Designing an antibody against a DUF1922 protein

The target, a DUF1922 domain-containing protein from a Candidatus Bathyarchaeota archaeon: MKASSRKRYGIFRCRKCGGFNLAQLNFKTKTCPYCGARNSLSKVKFLAYASTWRAASEAVRRLKRLNK

The starting antibody Fv: VH: QVQLLESGGKLVKPGGSLRLSCAASGFTFSNFHMIWIRQAPGKGLEWISYIKHDGSRKIYADSLMGRFTISRDNAKNSLYLQMNSLRTEDTAVYYCARDLIQVGPAWDPDDYGQHWGQGTLVTVSS VL: DIVMTQSPLSLPVTPGEPASISCRSSQSLLLDSGVSALEWYLQKPGQSPQLLIYLTEVLISGVPDRFSGSGSGTDFTLKISRVEAEDAGVYYCMQSLQYPYTFGGGTKVEIK

Folding the sequences together gives this model.
Amino acid sequence: MKASSRKRYGIFRCRKCGGFNLAQLNFKTKTCPYCGARNSLSKVKFLAYASTWRAASEAVRRLKRLNK
Amino acid sequence: QVQLLESGGKLVKPGGSLRLSCAASGFTFSNFHMIWIRQAPGKGLEWISYIKHDGSRKIYADSLMGRFTISRDNAKNSLYLQMNSLRTEDTAVYYCARDLIQVGPAWDPDDYGQHWGQGTLVTVSS
Amino acid sequence: DIVMTQSPLSLPVTPGEPASISCRSSQSLLLDSGVSALEWYLQKPGQSPQLLIYLTEVLISGVPDRFSGSGSGTDFTLKISRVEAEDAGVYYCMQSLQYPYTFGGGTKVEIK
Repeated sequence: MKASSRKRYGIFRCRKCGGFNLAQLNFKTKTCPYCGARNSLSKVKFLAYASTWRAASEAVRRLKRLNK
Repeated sequence: QVQLLESGGKLVKPGGSLRLSCAASGFTFSNFHMIWIRQAPGKGLEWISYIKHDGSRKIYADSLMGRFTISRDNAKNSLYLQMNSLRTEDTAVYYCARDLIQVGPAWDPDDYGQHWGQGTLVTVSS
Repeated sequence: DIVMTQSPLSLPVTPGEPASISCRSSQSLLLDSGVSALEWYLQKPGQSPQLLIYLTEVLISGVPDRFSGSGSGTDFTLKISRVEAEDAGVYYCMQSLQYPYTFGGGTKVEIK
């Protein structure tokens, strides 16, 4: 049971609403928490990958700092 | 595709002034914070200035000692660097870049990552 | 200013072999989240720099997964598991904890 430590999480934008989503890459889909659309992870365009949820979450926070 | 094109680099005598421009295309320029980075010949990279997407916040490296001014014109998709009181140590290739990882609004799905221009050379010499 | 120190200055590597680059900061780069604000860039010959790794370990899409970043606080490493010819260039670390952002002195990777 050895997942790659470099790529456990991916960051993408929901195909319907464009909201930033974090997904565990061992799943096949991610339901967007903003609009409810189900995104197939094989069809989304990932922006970046992280080995920890903490790093992925911090990356998303920084992506949203257009208002700072 | 995202493009950034710097211009205005040339030979200037110490004490002179020069204005650099950076033309942006292929993305919604007004959504992005922008930076200038320079690289002296044969040397490493130096971050020098930042401007917020709406121009409301500007930050400068202390090494500039107040001699440079960053500005932007969102209607013209242009970023500027006004350089005054130039010194020989300001000799460098100057890059404009989108600030550290940003993505545009949802309607621009390919508008992500950090992009740099090709650079423009400023030479400060007697 | 935060001083960033890289080693080695030059790194000749045979294709297919691993490479490892070290970066040390003069003060901790930890954010409140426990993530360290450390980036890795590659400047290939004749090109502008490109971002490879964000926040110590976040791999930018389009960057080959043979690249990985690790470390925390003040000590950081970029690893290339199997170096390819296209990996040649100068690698820079950068801290993004506080302005002014500052770069390491660079590590030149040469393919032999």

The site combines a helical face of the target, running from R54 to N67, with strand residues such as R13, F20, L47 and Y49. The heavy chain reaches the far end of the helix and the neighbouring strands, mostly through CDR-H3. The light chain covers the earlier part of the helix, while its CDR-L2 pairs with the target's backbone at L47 and Y49. Numbering is sequential along each chain, rather than following an antibody scheme. All structures and outcomes here come from computation, and none has been measured.

1. Assume heavy-chain V103D and P105E are introduced in CDR-H3. Is binding predicted to drop? Yes, it is. Heavy-chain V103 rests against the target's F20, whereas the aspartate lies against L66, and the new glutamate only grazes that same leucine. The loop also loses its contact with the target's L63 and a backbone hydrogen bond to R13. Acidic side chains probably suit this greasy patch poorly, and removing proline may loosen the loop.

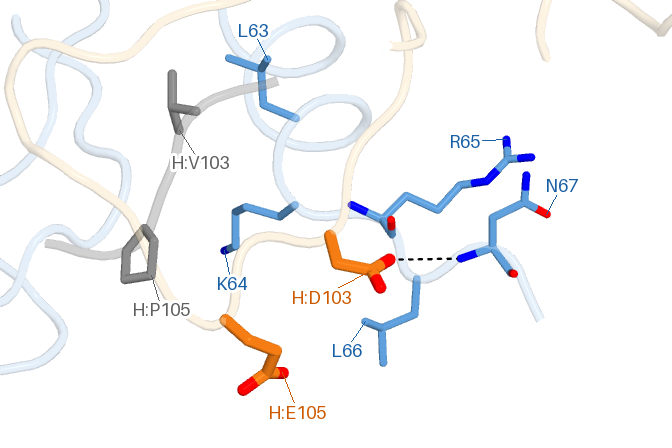
Heavy-chain V103D and P105E near the target's L63 to N67, with the old binder laid onto the new pose, old side chains gray, new ones orange and target residues blue. These views use one predicted model apiece and draw its polar contacts as dashes; the discussion ignores those that don't recur across predictions.

2. Do heavy-chain P105Q and light-chain V58G leave the target more firmly bound than the best design so far does? No, far less firmly, by prediction. Heavy-chain P105 only brushes the target's R13, while light-chain V58 covers A55 and A59 on the target's helix. The mutant cannot be placed with confidence, so its contacts are unknown. Glycine removes a hydrophobic side chain, and both mutations could make their loops floppier.

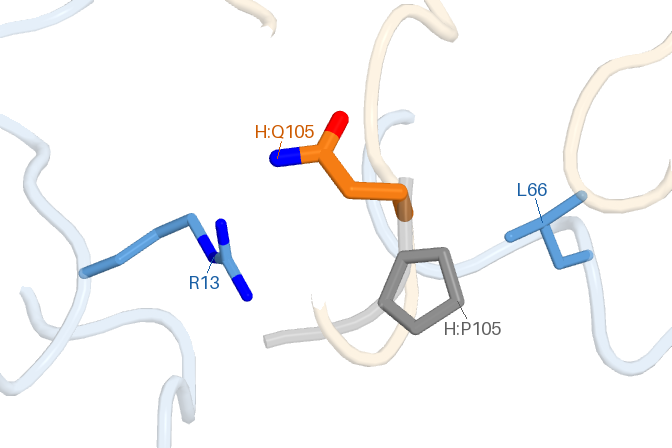
Heavy-chain P105Q with the target's R13 and L66.

3. Is light-chain G34E with light-chain Y54V an upgrade? Yes, a predicted upgrade. In CDR-L1, glycine hardly reaches the target's R54, but glutamate forms a salt bridge with it. In the framework, valine gives up the tyrosine's contact with the target's A59, and elsewhere light-chain E39 gains a salt bridge to the target's R62. Matching these arginines with acids is a plausible explanation, though neither mutation is tested alone. Both are carried forward.

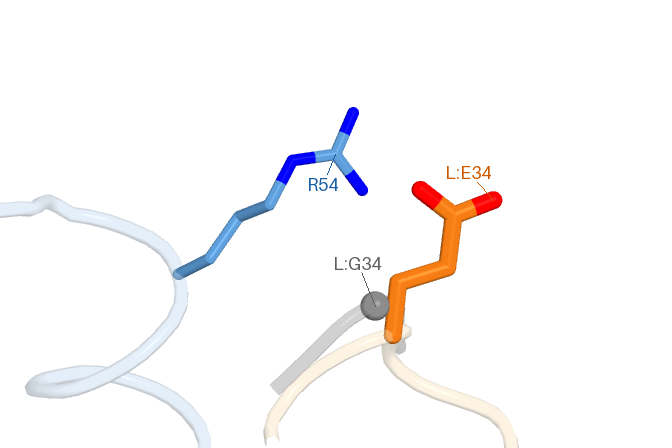
Light-chain G34E with the target's R54.

4. Suppose light-chain L31K and L55P go in. Is binding predicted to drop? Yes, steeply. Both leucines lie against the target's E58, and L55, in CDR-L2, also covers the target's A59 and R62. Lysine finds no lasting partner despite its opposite charge to E58, and proline keeps only A59 and R62. The pose shifts, rearranging the CDR-H3 contacts. The leucines may matter because they fit the hydrocarbon stems of the target's charged side chains.

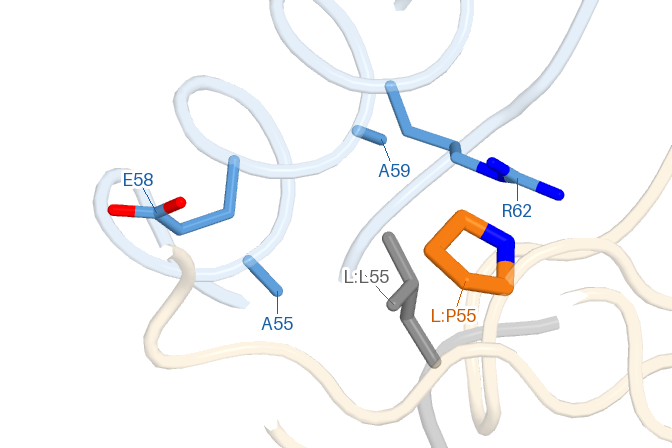
Light-chain L55P with the target's A55, E58, A59 and R62.

5. I'm curious whether heavy-chain K52E and Y112D give a firmer hold on the target. Yes, the predicted hold is firmer. Heavy-chain position 52, in CDR-H2, has no steady contact just before or after the mutation. In CDR-H3, aspartate keeps the tyrosine's contact with the target's L47 and adds a salt bridge to R13. Heavy-chain I101 picks up the target's F20 and N67 as heavy-chain V103 leaves the hydrophobic patch. The new charge pair is the likeliest benefit, and both mutations join the best design so far.

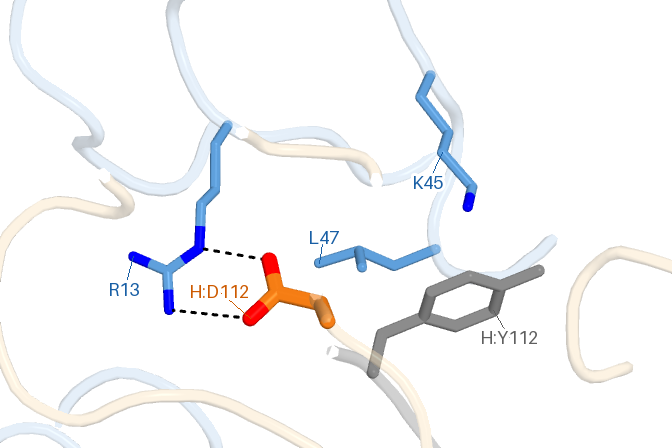
Heavy-chain Y112D with the target's R13, K45 and L47.

6. Is heavy-chain I101Q with light-chain L55Q an upgrade? No, it is predicted to be a large downgrade. Heavy-chain I101 nestles among the target's F20, L63, L66 and N67, and light-chain L55 sits on the helix. With glutamine at both positions, no reliable pose emerges. Polar amides are probably poor substitutes at these close-fitting, largely nonpolar contacts.

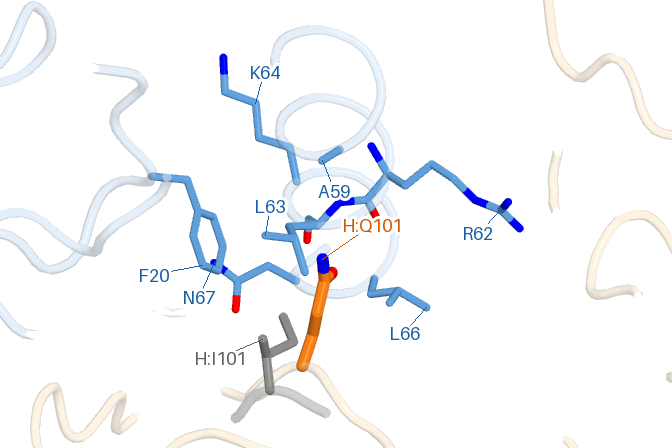
Heavy-chain I101Q laid onto the earlier pose, with the target's F20, L63, L66 and N67.

7. Assume light-chain L55F and Y101I are introduced. Is binding predicted to fall? Yes, a long way. Phenylalanine keeps the target's A59 and R62 but loses E58. In CDR-L3, isoleucine gives up the tyrosine's faint touch on the target's R62, and light-chain S96 loses its backbone hydrogen bond to that arginine. Being hydrophobic may not be enough at light-chain position 55, where a flat ring could fit less well than a branched chain.

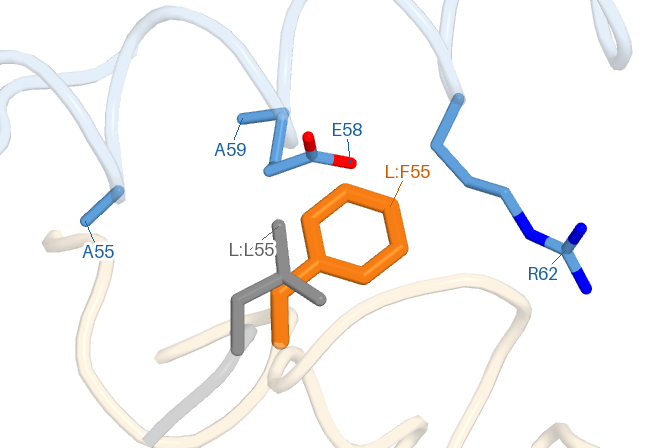
Light-chain L55F with the target's A55, E58, A59 and R62.

8. Would heavy-chain A106P and light-chain S33E bind the target more firmly? No, the prediction is much weaker binding. Heavy-chain A106 touches the target's R13, and light-chain S33 hydrogen bonds to the target's E58. The mutant's placement is too uncertain to read. Glutamate would bring like charges together, and proline could bend CDR-H3 unfavorably, so either might be responsible.

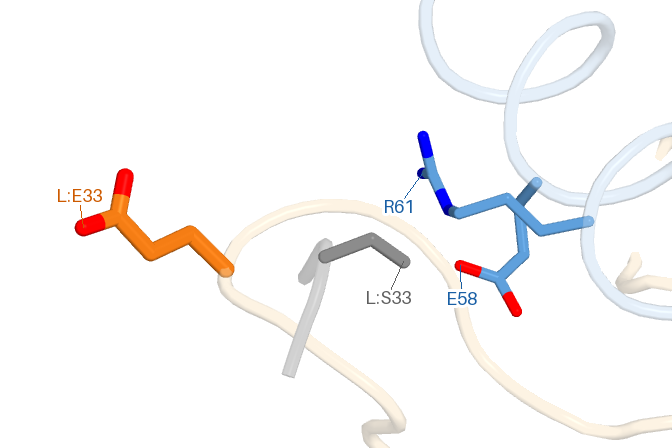
Light-chain S33E laid onto the earlier pose, with the target's E58 and R61.

9. Is heavy-chain D110N with heavy-chain D112T an upgrade? No, a major downgrade in predicted binding. Heavy-chain D110 lies against the target's K45 and hydrogen bonds to it through the backbone, while asparagine scarcely reaches it. Threonine retains the target's L47 but loses the salt bridge to R13. Together the mutations strip negative charge from a loop facing basic residues, which probably explains the loss.

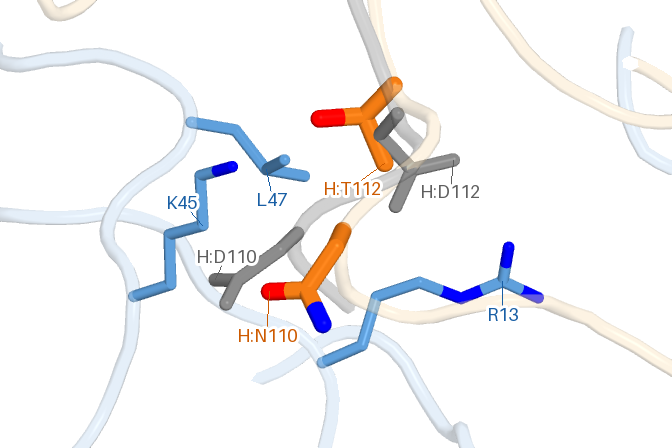
Heavy-chain D110N and D112T with the target's R13, K45 and L47.

10. Say light-chain S33Y and V35Y are made. Is binding predicted to drop? Yes, it declines. Light-chain Y35 keeps the valine's contacts with the target's R54 and E58, and adds packing and a hydrogen bond at A55. But light-chain Y33 loses the serine's hydrogen bond to the target's E58, and light-chain L31 slips off that residue too. The added contacts apparently cannot repay what the bulky rings disturb.

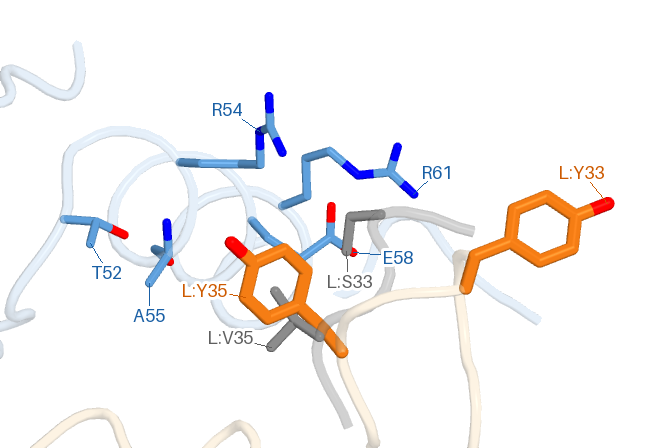
Light-chain S33Y and V35Y with the target's R54, A55, E58 and R61.

11. What is your guess: do light-chain V35D and S61L tighten the grip? No, the modelled grip is far looser. Aspartate trades the valine's packing for a salt bridge with the target's R54, which light-chain E34 already serves in the best design so far. In CDR-L2, leucine spreads across the target's K45, F46, L47 and Y49, but cannot make the serine's hydrogen bond to the F46 backbone. Heavy-chain I101 also loses the target's L66 and N67. A new salt bridge need not help when it may cost a good fit.

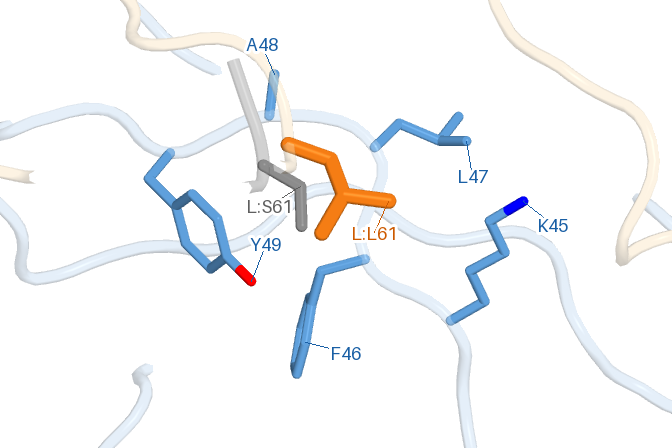
Light-chain S61L with the target's K45 to Y49.

12. Is heavy-chain I101L with heavy-chain D112Y an upgrade? No, it is computed to be a severe downgrade. Leucine touches the target's R62 and L63, abandoning the isoleucine's contacts with F20, L66 and N67. The restored tyrosine touches the target's L47 but cannot form the R13 salt bridge, and CDR-H3 loses backbone hydrogen bonds as well. Both side-chain shape and charge may be at work.

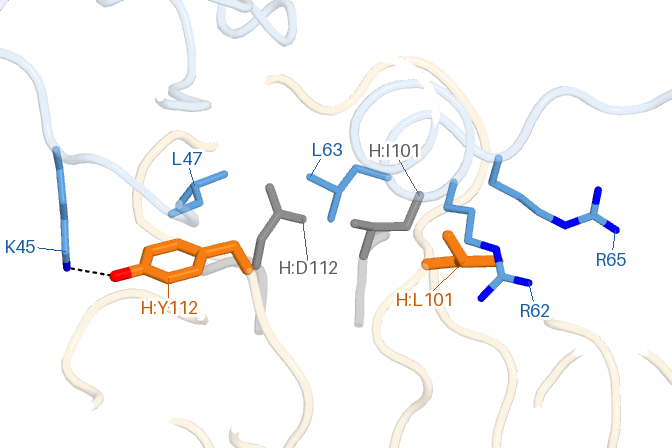
Heavy-chain I101L and D112Y with the target's K45, L47, R62 and L63, the old binder laid onto the new pose.

13. Assume light-chain E34R and L55D are introduced. Is binding predicted to weaken? Yes, greatly. No trustworthy pose is found, so the reasons must be inferred from the old contacts. Arginine would face the target's R54 where glutamate made a salt bridge, and aspartate would replace a snug leucine with a negative charge beside the target's E58.

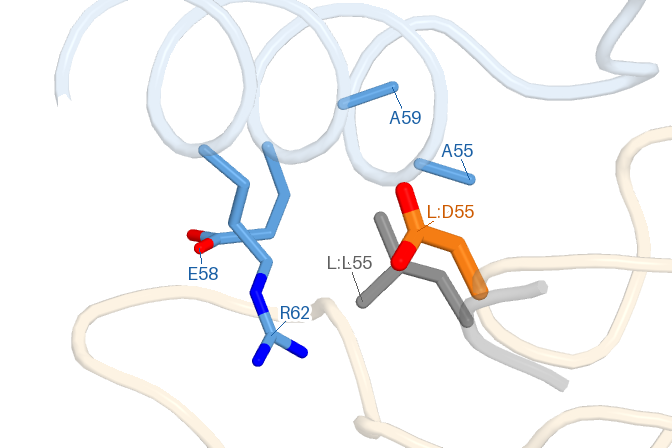
Light-chain L55D laid onto the earlier pose, with the target's A55, E58, A59 and R62.

14. I wonder whether light-chain S61L and Y101D hold the target more firmly. No, they are predicted to hold it much less firmly, and the pose is uncertain. Leucine again removes the hydroxyl that bonds to the target's F46 backbone. Light-chain Y101 only skims the target's R62, so its contacts say little about the effect of aspartate there.

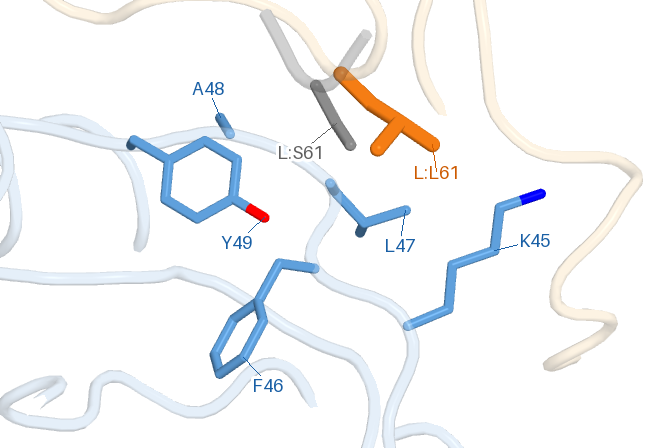
Light-chain S61L with the target's F46, L47 and Y49.

15. Is light-chain E34S with light-chain S61N an upgrade? No, a predicted downgrade. Serine at light-chain position 34 loses the salt bridge and just grazes the target's R54. Asparagine preserves the backbone pairing with the target's L47 and hydrogen bonds to Y49, but lacks the bond to the F46 backbone. The new bond seems not to make up for those losses.

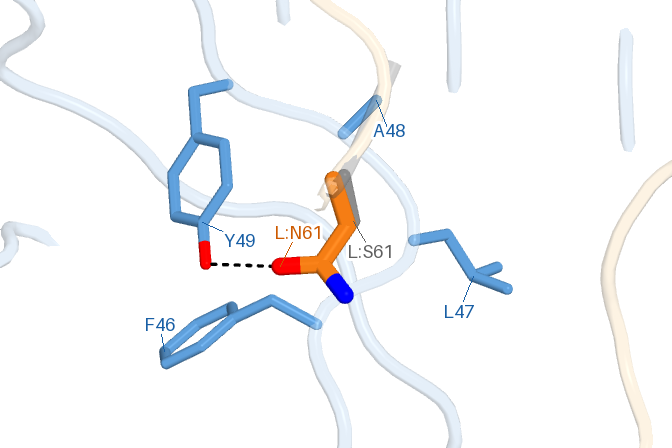
Light-chain S61N with the target's F46 to Y49.

16. Suppose heavy-chain V103A and light-chain L55F are combined. Is binding predicted to drop? Yes, sharply. Alanine, like the valine it replaces, makes only glancing contact with the target's L66 and N67. Phenylalanine once more loses the target's E58, and the backbone hydrogen bond from light-chain S96 to the target's R62 again disappears. The same pattern with a different partner mutation casts suspicion on L55F.

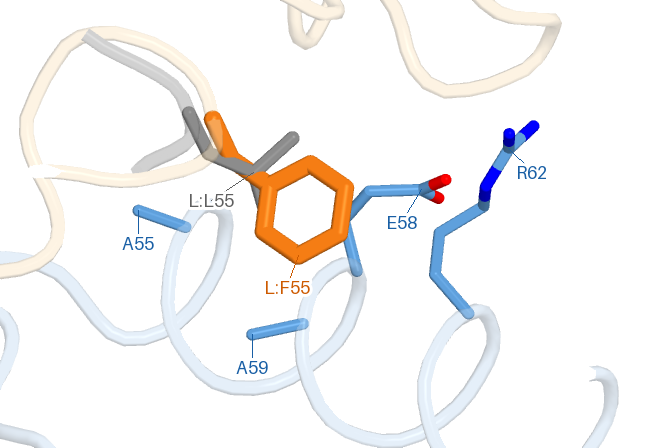
Light-chain L55F beside the target's A55, E58, A59 and R62.

17. Do heavy-chain D99T and I101V leave the target more firmly bound? Yes, more firmly, according to the prediction. At heavy-chain position 99, a marginal contact with the target's L66 disappears. Valine keeps the target's F20, L63 and L66, and exchanges N67 for L47. Heavy-chain H33 gains packing on the target's L66, and light-chain E57 gains a salt bridge to the target's K7. Valine branches next to the backbone as isoleucine does, so it may preserve the fit while sitting more compactly, though D99T could contribute too. Both are kept.

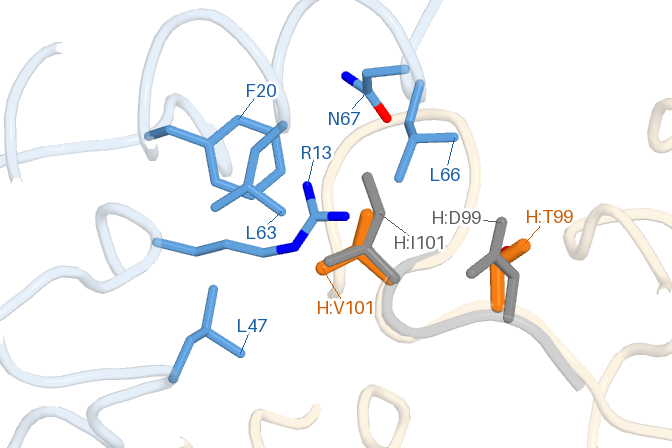
Heavy-chain D99T and I101V with the target's F20, L47, L63 and L66.

The best design overall carries heavy-chain K52E, D99T, I101V and Y112D, with light-chain G34E and Y54V. Its modelled interface is confident, and its predicted binding is far better than that of the start.

Its sequence: VH: QVQLLESGGKLVKPGGSLRLSCAASGFTFSNFHMIWIRQAPGKGLEWISYIEHDGSRKIYADSLMGRFTISRDNAKNSLYLQMNSLRTEDTAVYYCARTLVQVGPAWDPDDDGQHWGQGTLVTVSS VL: DIVMTQSPLSLPVTPGEPASISCRSSQSLLLDSEVSALEWYLQKPGQSPQLLIVLTEVLISGVPDRFSGSGSGTDFTLKISRVEAEDAGVYYCMQSLQYPYTFGGGTKVEIK

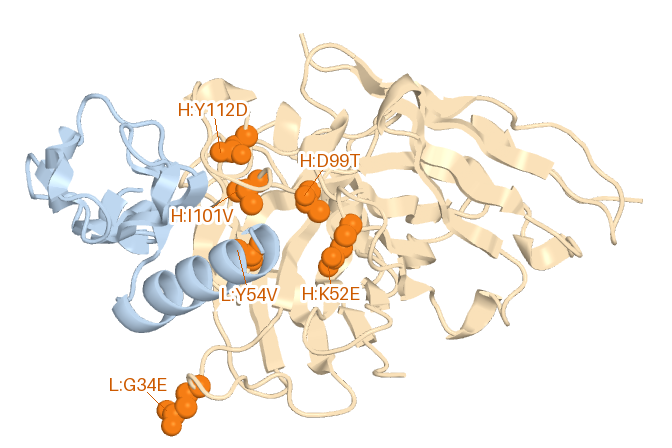
The final complex, with the target pale blue, the binder pale orange and side chains that differ from the start as orange spheres.

What does this target want? Since every mutation came paired, the evidence for any single position is indirect. The predictions favor acids facing its basic residues: light-chain E34 at R54, light-chain E57 at K7, heavy-chain D110 at K45 and heavy-chain D112 at R13. They favor a compact, branched hydrophobic residue at heavy-chain position 101, against the target's F20, L47, L63 and L66. Along the helix they favor aliphatic side chains at light-chain L31, V35, L55 and V58, with leucine preferred to every replacement tried at position 55. Small hydrogen-bonding serines suit light-chain positions 33 and 61, facing the target's E58 and F46 backbone, while CDR-L2 keeps its backbone pairing with the target's strand.

The predictions discourage polar or charged replacements at these hydrophobic contacts, bulky substitutes for the serines, like charges facing each other, and removing the acids. Extra contacts are not enough if the existing fit is lost in making them.